Reshaping a minibinder against dephospho-CoA kinase

The surface covered by this binder lay on dephospho-CoA kinase from Bdellovibrionota, where several helices and their neighbouring loops presented a mixture of greasy, polar and charged side chains. The binder was a 94-residue protein with three helices. All structures and binding outcomes here were computed, not measured.

Target sequence: MKLKNKFNRVEPERRLYKLDIPVIGLTGGIATGKSTVSKILKDKGLAIVDADKLVKEIYALPGTLAFIGREFPDVMQDGVIQFQLLRQKVFSDKTVKATIENLIYQQLPQTFQKAFEKLDRPKLLVYDVPLLFEKNLQDYCDVNVLVYAPRKIQRARLITRDGHVESMADNILDQQMDIEDKKLKAEFIIDNSGTEAELSEEINQFLRQVTE

Starting binder: SDLAELIFELLAELFELLESFPASDDPEEVREELIELFEMVMEAFEQLERELERNGGGNSEELRKVRKERREVRKLFKVMMKEIEEEVERRKRQ

Predicted starting complex, target first:
């Protein structure tokens, strides 16, 4: 599957990870169904790299464990990162936050390349990234697509039948950019506010618009 | 507070992880990640409650709200884990 030439707009020197192939930035919001769309795209034969899995792999690297053990020994127990302690330290200290972010950013290219090499020489990559707009990644992708549902539907999907998290739902949603602001930034929308059949047609329409 | 913001951030991650579960090729890995996230949320709640008790013991309304929220998250996690365990068992039978 190949991106239409009119959308192949980012030069390799400026593209995400300096890739020689075009990139679709796939993002969504909390409870919009991005992972369902990502699975459907993968089943249709698109090559996908998941940004959250890359970060998880970075934390498992021996070099990461050694660095964190040296710089932040108080978050280690028996050679294992206590992520609850690390997250608290990051939230309470901007210098620690910057240090951890720099560690992740330094390791992302190599970690991405390992994941990319497992793919069968794709002609188009989907980069699955929840915080695409919050991290300002949109300019590094040839096409940005948002899996969309209006906030009312996001909230309804968060709330169980008995309303266990109803009082917290807006605070949870506020951890990311408002979905309508994301909608304004994306070139394409996959609307997942309806039925499974409607979602399937939204995905097919998107692919017809951007792929050959 | 910083702890309250951390709780909501962790809850957002927990919901995103739960949303990804039906599409996951490794449901036991998702189950383990959910347990780890839940434990982080509960520890953050406990620390927030201790902080509120220390800093004045004086805002019993805020402490009562946070305790209620922790109980709500615990109930949610119980429902989520039941759904995950049922799906794991269903896949083993196939």
């Amino acid at each position: 599957m190949k991106l239409k030439n009119k959308f192949n707009r980012v030069e390799p020197e400026r593209r995400l990870y300096k890739l020689d192939i075009p990139v679709i930035g796939l993002t969504g919001g909390i409870a919009t169904g991005k992972s369902t769309v990502s699975k459907i795209l993968k089943d249709k034969g698109l090559a996908i790299v998941d940004a959250d899995k890359l970060v998880k792999e970075i934390y498992a690297l021996p070099g990461t464990l050694a660095f964190i053990g040296r710089e932040f020994p108080d978050v280690m127990q028996d050679g294992v990162i206590q992520f609850q302690l690390l997250r608290q330290k990051v939230f309470s200290d901007k210098t620690v936050k910057a240090t951890i972010e720099n560690l992740i950013y330094q390791q992302l290219p190599q970690t991405f390349q390992k994941a990319f090499e497992k793919l069968d020489r794709p002609k188009l990559l989907v980069y699955d990234v929840p915080l695409l707009f919050e991290k300002n990644l949109q300019d590094y992708c040839d096409v940005n697509v948002l899996v969309y549902a209006p906030r009312k539907i996001q909230r309804a999907r968060l709330i169980t039948r008995d309303g266990h998290v109803e009082s917290m739902a807006d605070n949870i949603l506020d951890q990311q950019m408002d979905i309508e602001d994301k909608k304004l930034k994306a070139e394409f929308i996959i609307d997942n506010s309806g039925t499974e059949a409607e979602l399937s047609e939204e995905i097919n329409q998107f692919l017809r618009q951007v792929t050959e | 507070s910083d702890l309250a913001e951390l709780i909501f951030e962790l809850l957002a991650e927990l919901f995103e992880l739960l949303e990804s579960f039906p599409a996951s090729d490794d449901p036991e890995e998702v189950r383990e990640e959910l347990i780890e996230l839940f434990e982080m949320v509960m520890e953050a709640f406990e620390q927030l409650e201790r902080e509120l008790e220390r800093n004045g013991g004086g805002n019993s309304e805020e402490l009562r709200k946070v305790r209620k929220e922790r109980r709500e998250v615990r109930k949610l996690f119980k429902v989520m884990m039941k759904e995950i365990e049922e799906e794991v068992e269903r896949r083993k039978r196939q």

The binder's first helix ran along the target, from target F91 and Q175 to the region around target I30 and S35. Its second helix faced target K56, Q84 and R87, and its third lay against target H164 to M168. Every swap was made in the binder, and each mutant was compared with the template, meaning the best design up to that point.

The first mutant combined L to D at position 6, A to R at 12, E to A at 19 and A to I at 23, and it was predicted to bind far worse. It could not be placed reliably on the target. In the template, binder L6 rested against target Q88 and F91, and binder A12 against target I30 and Q175, so charges at these positions may have been costly to bury. Alanine also could not reproduce the hydrogen bond from binder E19 to the backbone of target G33.

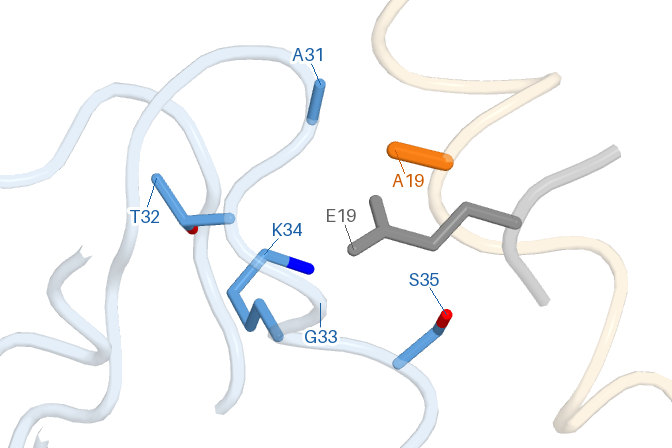
E to A at binder position 19 near target A31 to S35, with the old side chain gray, the new one orange and target residues blue. Dashes in these pictures mark polar contacts in a single prediction; only those that persist from model to model count as bonds in the text.

With L to F at position 6, E to Q at 16 and V to T at 79, predicted binding was essentially unchanged. Binder F6 kept the leucine's contacts and also reached target R87. Binder Q16 retained the contact with target I30 and the hydrogen bond to target Q176 while removing a negative charge near target D52, and binder T79 only grazed target D162. These plausible gains brought no net benefit, and the template stayed.

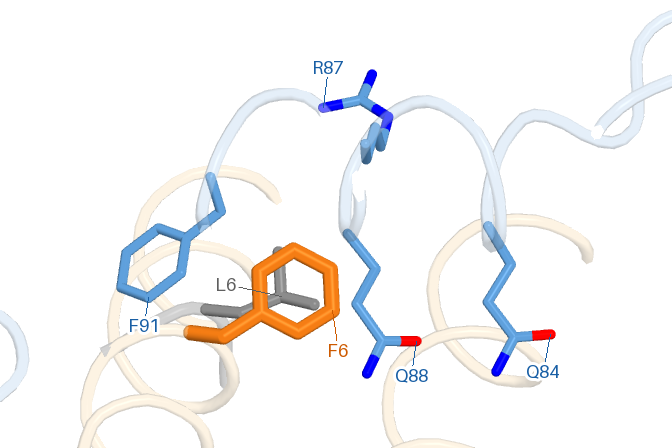
L to F at binder position 6, with target Q84, R87, Q88 and F91.

Swapping E to A at position 16, E to S at 19 and E to Q at 69 was expected to hurt. Binder A16 lost hold of target I30 and Q176. Binder S19 kept its backbone hydrogen bond to target S35 but no longer reached target A31 or G33, while binder Q69 still lay against target M168. The side chains at 16 and 19 may simply have become too short.

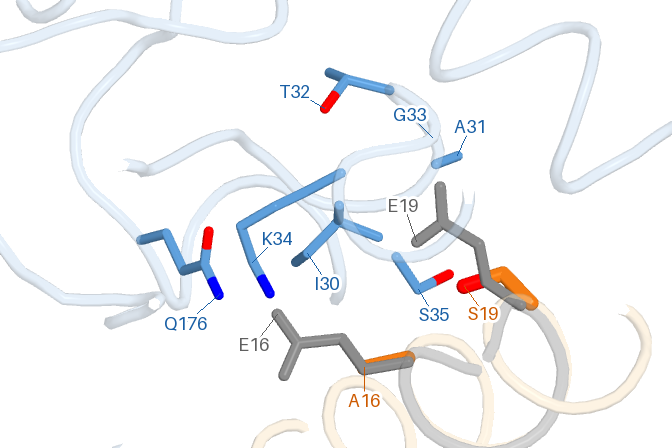
E to S at binder position 19 and E to A at 16, with target I30 to S35 and Q176.

The next mutant, carrying E to L at position 19, E to S at 69 and E to T at 72, scored far below the template. No dependable binding arrangement emerged. Leucine could not make the side-chain hydrogen bond of binder E19, and the shorter residues at 69 and 72 may have fallen short of target M168, H164 and S167, though the losses could not be separated.

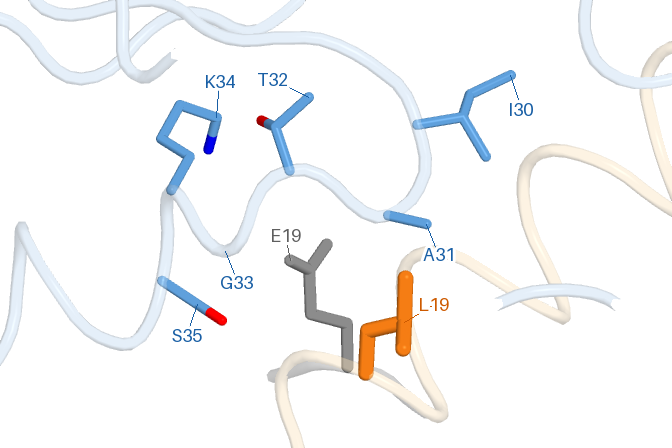
E to L at binder position 19, overlaid on the template's pose, with target I30 to S35.

Together, L to F at position 6, E to F at 9, A to L at 12 and V to T at 79 were predicted to stabilize the complex. Binder E9 had only skimmed target F91 and Q175, whereas F9 settled against both. Binder L12 kept the alanine's contacts with target I30 and Q175 and extended to target I172 and Q176. Because the swaps at 6 and 79 had already appeared in a neutral mutant, the added hydrophobic bulk at 9 and 12 was the likelier source of the gain. All four swaps entered the new template.

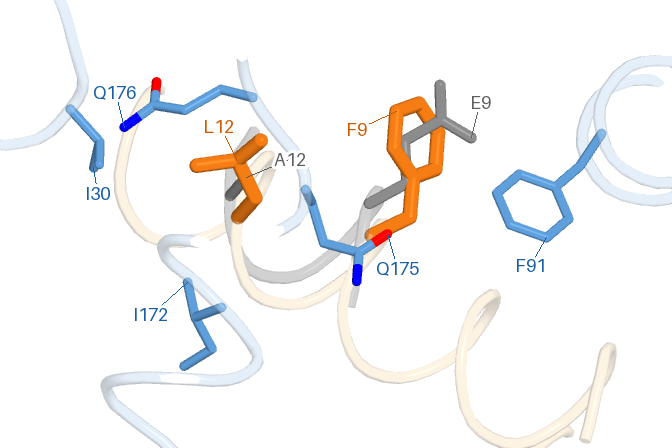
A to L at binder position 12 and E to F at 9, with target I30, F91, I172, Q175 and Q176.

Predicted binding was far weaker after F to P at position 15, E to L at 16, E to I at 29 and V to T at 73. The model found no convincing placement. Binder F15 had nestled among target I30, L158, R161, V165 and I172, and proline would both remove that ring and tend to kink the helix. Isoleucine at 29 also ruled out a salt bridge to target K56.

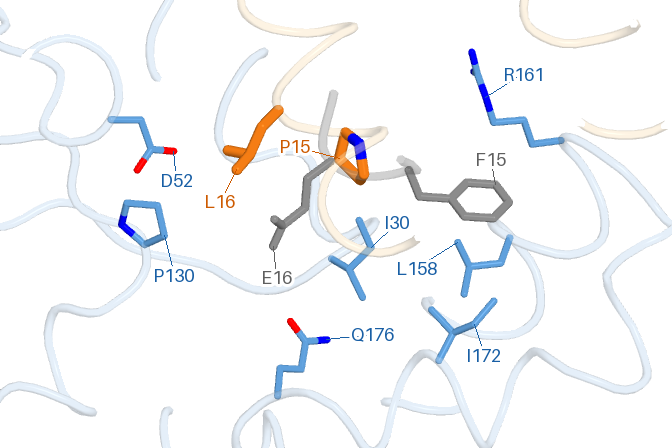
F to P at binder position 15 and E to L at 16, overlaid on the template's pose, with target I30, D52, L158, R161, I172 and Q176.

A single swap, F to Y at position 8, was predicted to bind better. The ring stayed against target M168, N171 and Q175, and the tyrosine added a hydrogen bond to target N171. This seemed to outweigh the loss of contact between target I172 and binder positions 8 and 15. Tyrosine can suit such a site, where a greasy patch has a polar edge. Y8 was carried forward.

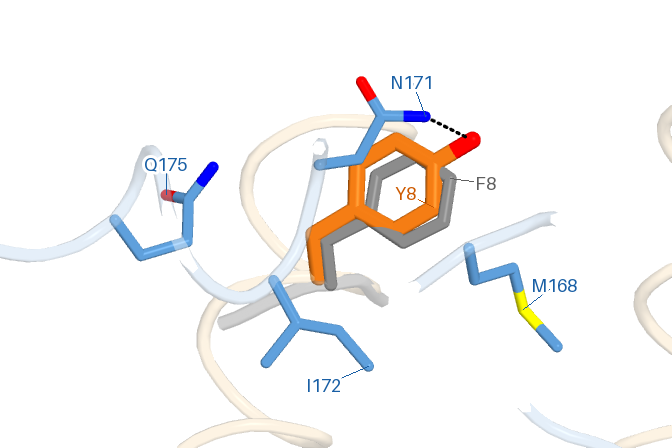
F to Y at binder position 8, with target M168, N171, I172 and Q175.

The mutant with P to E at position 22, A to E at 23 and V to A at 73 scored above the template. Binder P22, in a loop, had made no lasting contact, but E22 formed a salt bridge with target K53. Binder E23 stayed clear of the target. Binder A73 largely withdrew from target M168, which binder L11 now touched. The new charge pair was a plausible explanation, although it was not tested alone. All three swaps were kept.

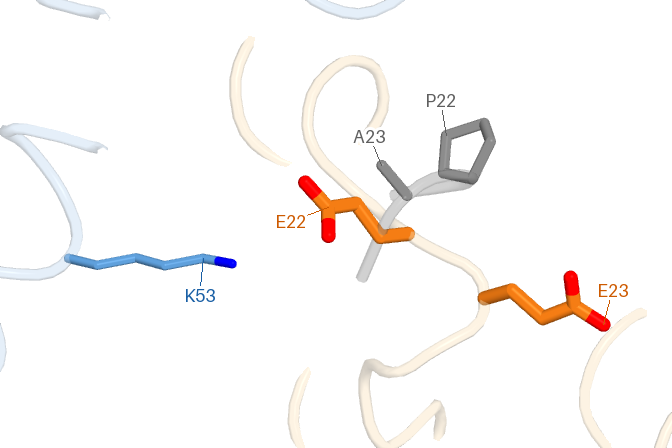
P to E at binder position 22 and A to E at 23, with target K53.

On its own, E to Q at position 69 was predicted to destabilize the complex. Both side chains lay against target M168, so the local contact did not explain the result. Elsewhere, binder Y8 lost its hydrogen bond to target N171, and binder F15 and L18 left target R161, suggesting a shift across the interface. Gains that included a salt bridge from binder E29 to target K56 did not compensate.

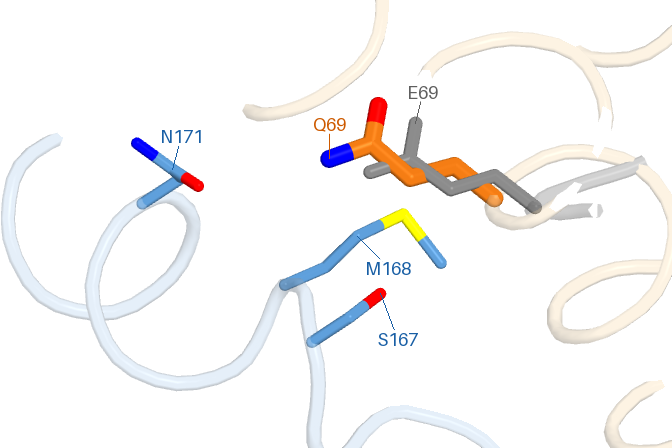
E to Q at binder position 69, with target S167, M168 and N171.

Combining E to Q at position 22, L to M at 37, E to F at 72 and L to A at 76 was expected to hurt badly. Neutral binder Q22 gave up the salt bridge to target K53, and binder M37 only brushed target R87, where leucine had sat firmly. Binder F72 traded target H164 for V165, while binder A76 still met target D162. Binder Y8 and F15 also lost their contacts with target M168 and V165, respectively.

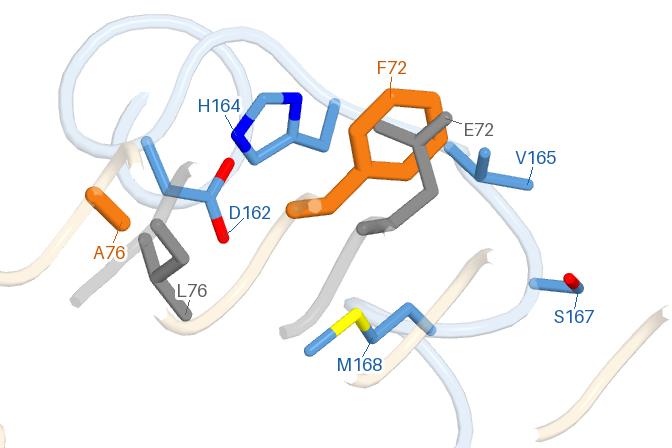
E to F at binder position 72 and L to A at 76, with target D162, H164, V165, S167 and M168.

M to E at position 40, K to A at 75 and E to D at 83 gave weaker predicted binding. Binder E40 formed a salt bridge with target R87, but binder E13 lost its own bridge to that arginine. Binder A75 no longer touched target H164, and D83, one carbon shorter than glutamate, no longer paired with target R161.

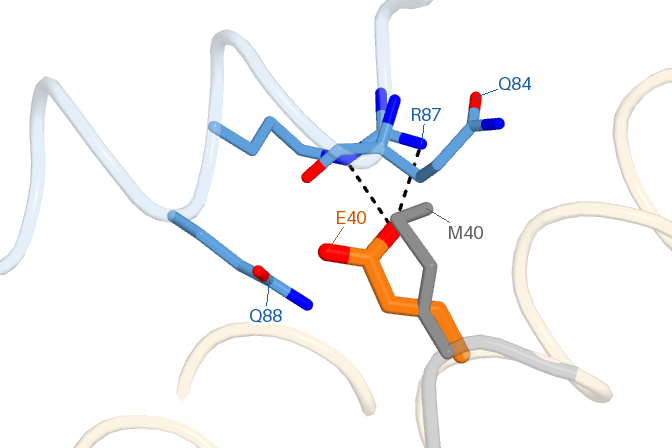
M to E at binder position 40, with target Q84, R87 and Q88.

A mutant bearing F to V at position 6, E to Q at 33, E to K at 36 and L to K at 76 was predicted to bind much worse. Its position on the target was left uncertain. Valine offered less surface than binder F6 had spread over target R87, Q88 and F91. The other swaps made the binder more positive, perhaps a poor match for a site lined with lysine and arginine.

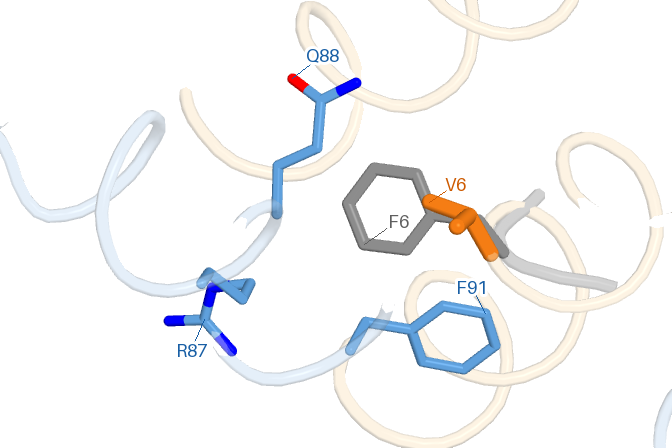
F to V at binder position 6, overlaid on the template's pose, with target R87, Q88 and F91.

D to M at position 2, N to G at 59 and E to Q at 69 scored below the template. Binder M2 gained contact with target F91 and S92, and position 59 remained away from the target. As with Q69 alone, the hydrogen bond from binder Y8 to target N171 and the contact of binder F15 with target R161 disappeared, so that swap may have accounted for the decline.

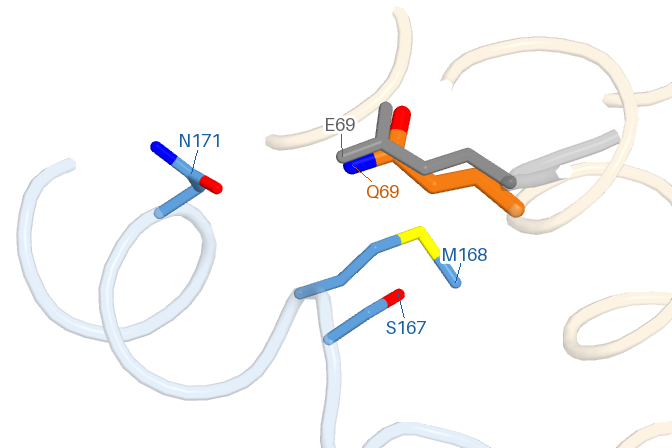
E to Q at binder position 69, beside target S167, M168 and N171.

The set of E to Y at position 5, E to L at 13, E to L at 22 and L to V at 37 was predicted to destabilize the complex severely. Binder E5 had hydrogen-bonded to target Q175 and leaned on target F91, whereas Y5 hardly met either. The leucines at 13 and 22 abolished salt bridges to target R87 and K53, and binder V37 also lost R87. Added hydrophobicity seemed a poor substitute for charge pairing.

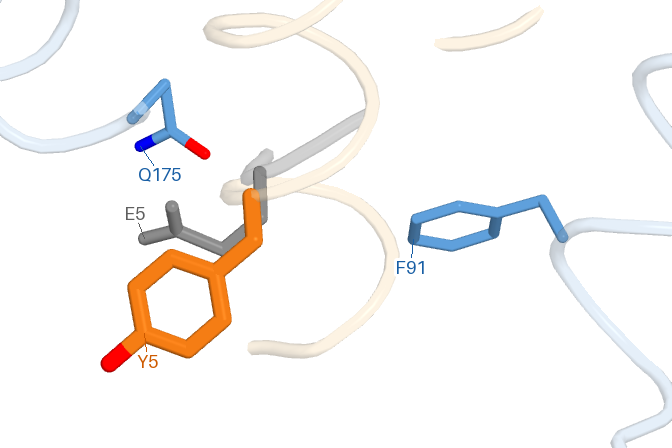
E to Y at binder position 5, with target F91 and Q175.

Tested alone, M to E at position 40 was predicted to bind worse. Methionine had lain against target Q84 and R87; glutamate kept the Q84 contact and formed a salt bridge with R87. Once again binder E13 lost its bridge, and binder F15 left target R161. The two glutamates probably competed for the same arginine, so the swap merely relocated a charge pair while sacrificing nonpolar contact.

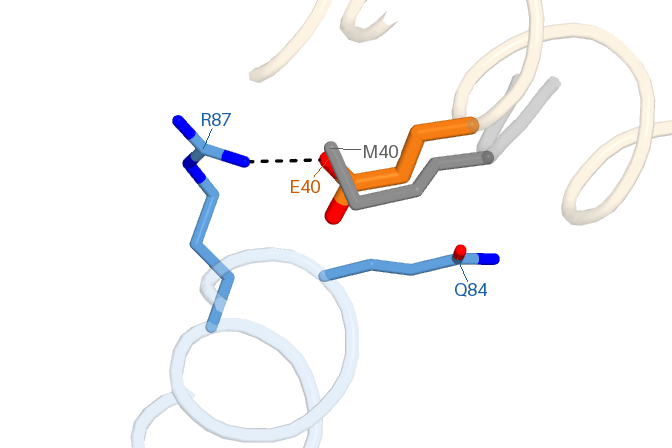
M to E at binder position 40, with target Q84 and R87.

Swapping L to F at position 18, E to F at 72 and A to E at 73 left predicted binding much weaker. Binder F72 touched target H164 and V165, and binder E73 reached target M168, but binder F18 lost the leucine's contact with target R161. Binder F15 also parted from target R161 and V165. In both mutants containing F72, that ring met V165 as F15 lost it, suggesting that one displaced the other.

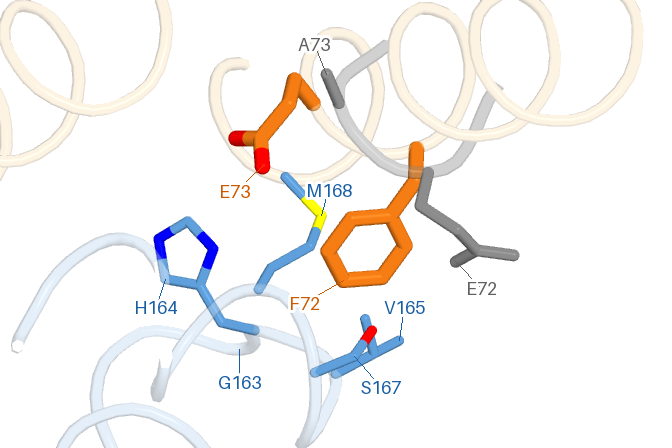
E to F at binder position 72 and A to E at 73, with target G163, H164, V165, S167 and M168.

With E to K at position 5, E to F at 36, K to D at 65 and E to I at 83, the mutant scored far below the template. Binder K5 still touched target F91 but lacked the hydrogen bond to target Q175. Binder I83 could not pair with target R161, and positions 36 and 65 lost their faint contacts. The bridge from binder E22 to target K53 vanished too.

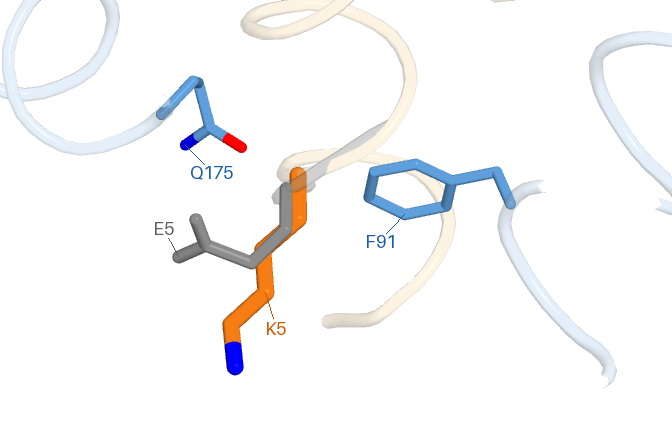
E to K at binder position 5, with target F91 and Q175.

The best design was therefore the template that carried L to F at position 6, F to Y at 8, E to F at 9, A to L at 12, P to E at 22, A to E at 23, V to A at 73 and V to T at 79. It was predicted to bind far better than the starting binder, with a confidently modelled interface.

Final binder: SDLAEFIYFLLLELFELLESFEESDDPEEVREELIELFEMVMEAFEQLERELERNGGGNSEELRKVRKERREARKLFKTMMKEIEEEVERRKRQ

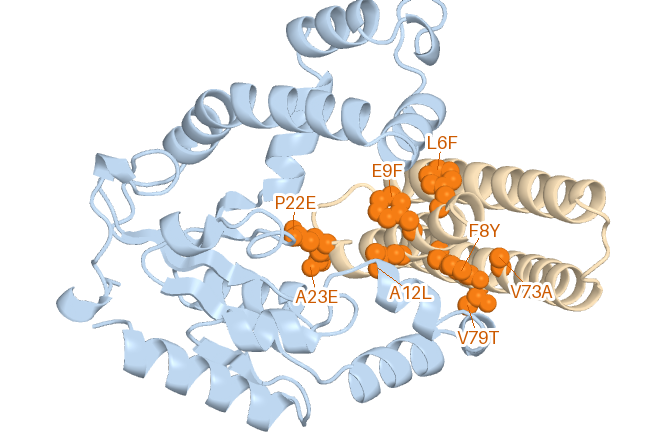
The whole final complex, with the target pale blue, the binder pale orange and side chains that differ from the start as orange spheres.

For this target, the predictions favored a first helix with large hydrophobic side chains: binder F6 and F9 against target F91, L12 between target I30 and I172, and F15 among target I30, L158, R161 and V165. At binder position 8 they favored tyrosine, whose ring covered target M168 while it hydrogen-bonded to target N171. Around this core they favored glutamates, with binder E13, E22 and E83 pairing with target R87, K53 and R161, and binder E5, E16 and E19 hydrogen-bonding to target Q175, Q176 and the A31 backbone. Most of these preferences were inferred from grouped swaps. Single swaps directly supported tyrosine over phenylalanine at 8, methionine over glutamate at 40 and glutamate over glutamine at 69.

The predictions argued against charges or proline in the hydrophobic core, shortening or removing the glutamates that reached target partners, and a bulky ring at binder position 72. They also disfavored a second acid competing for target R87, whose new salt bridge came at the expense of an existing one.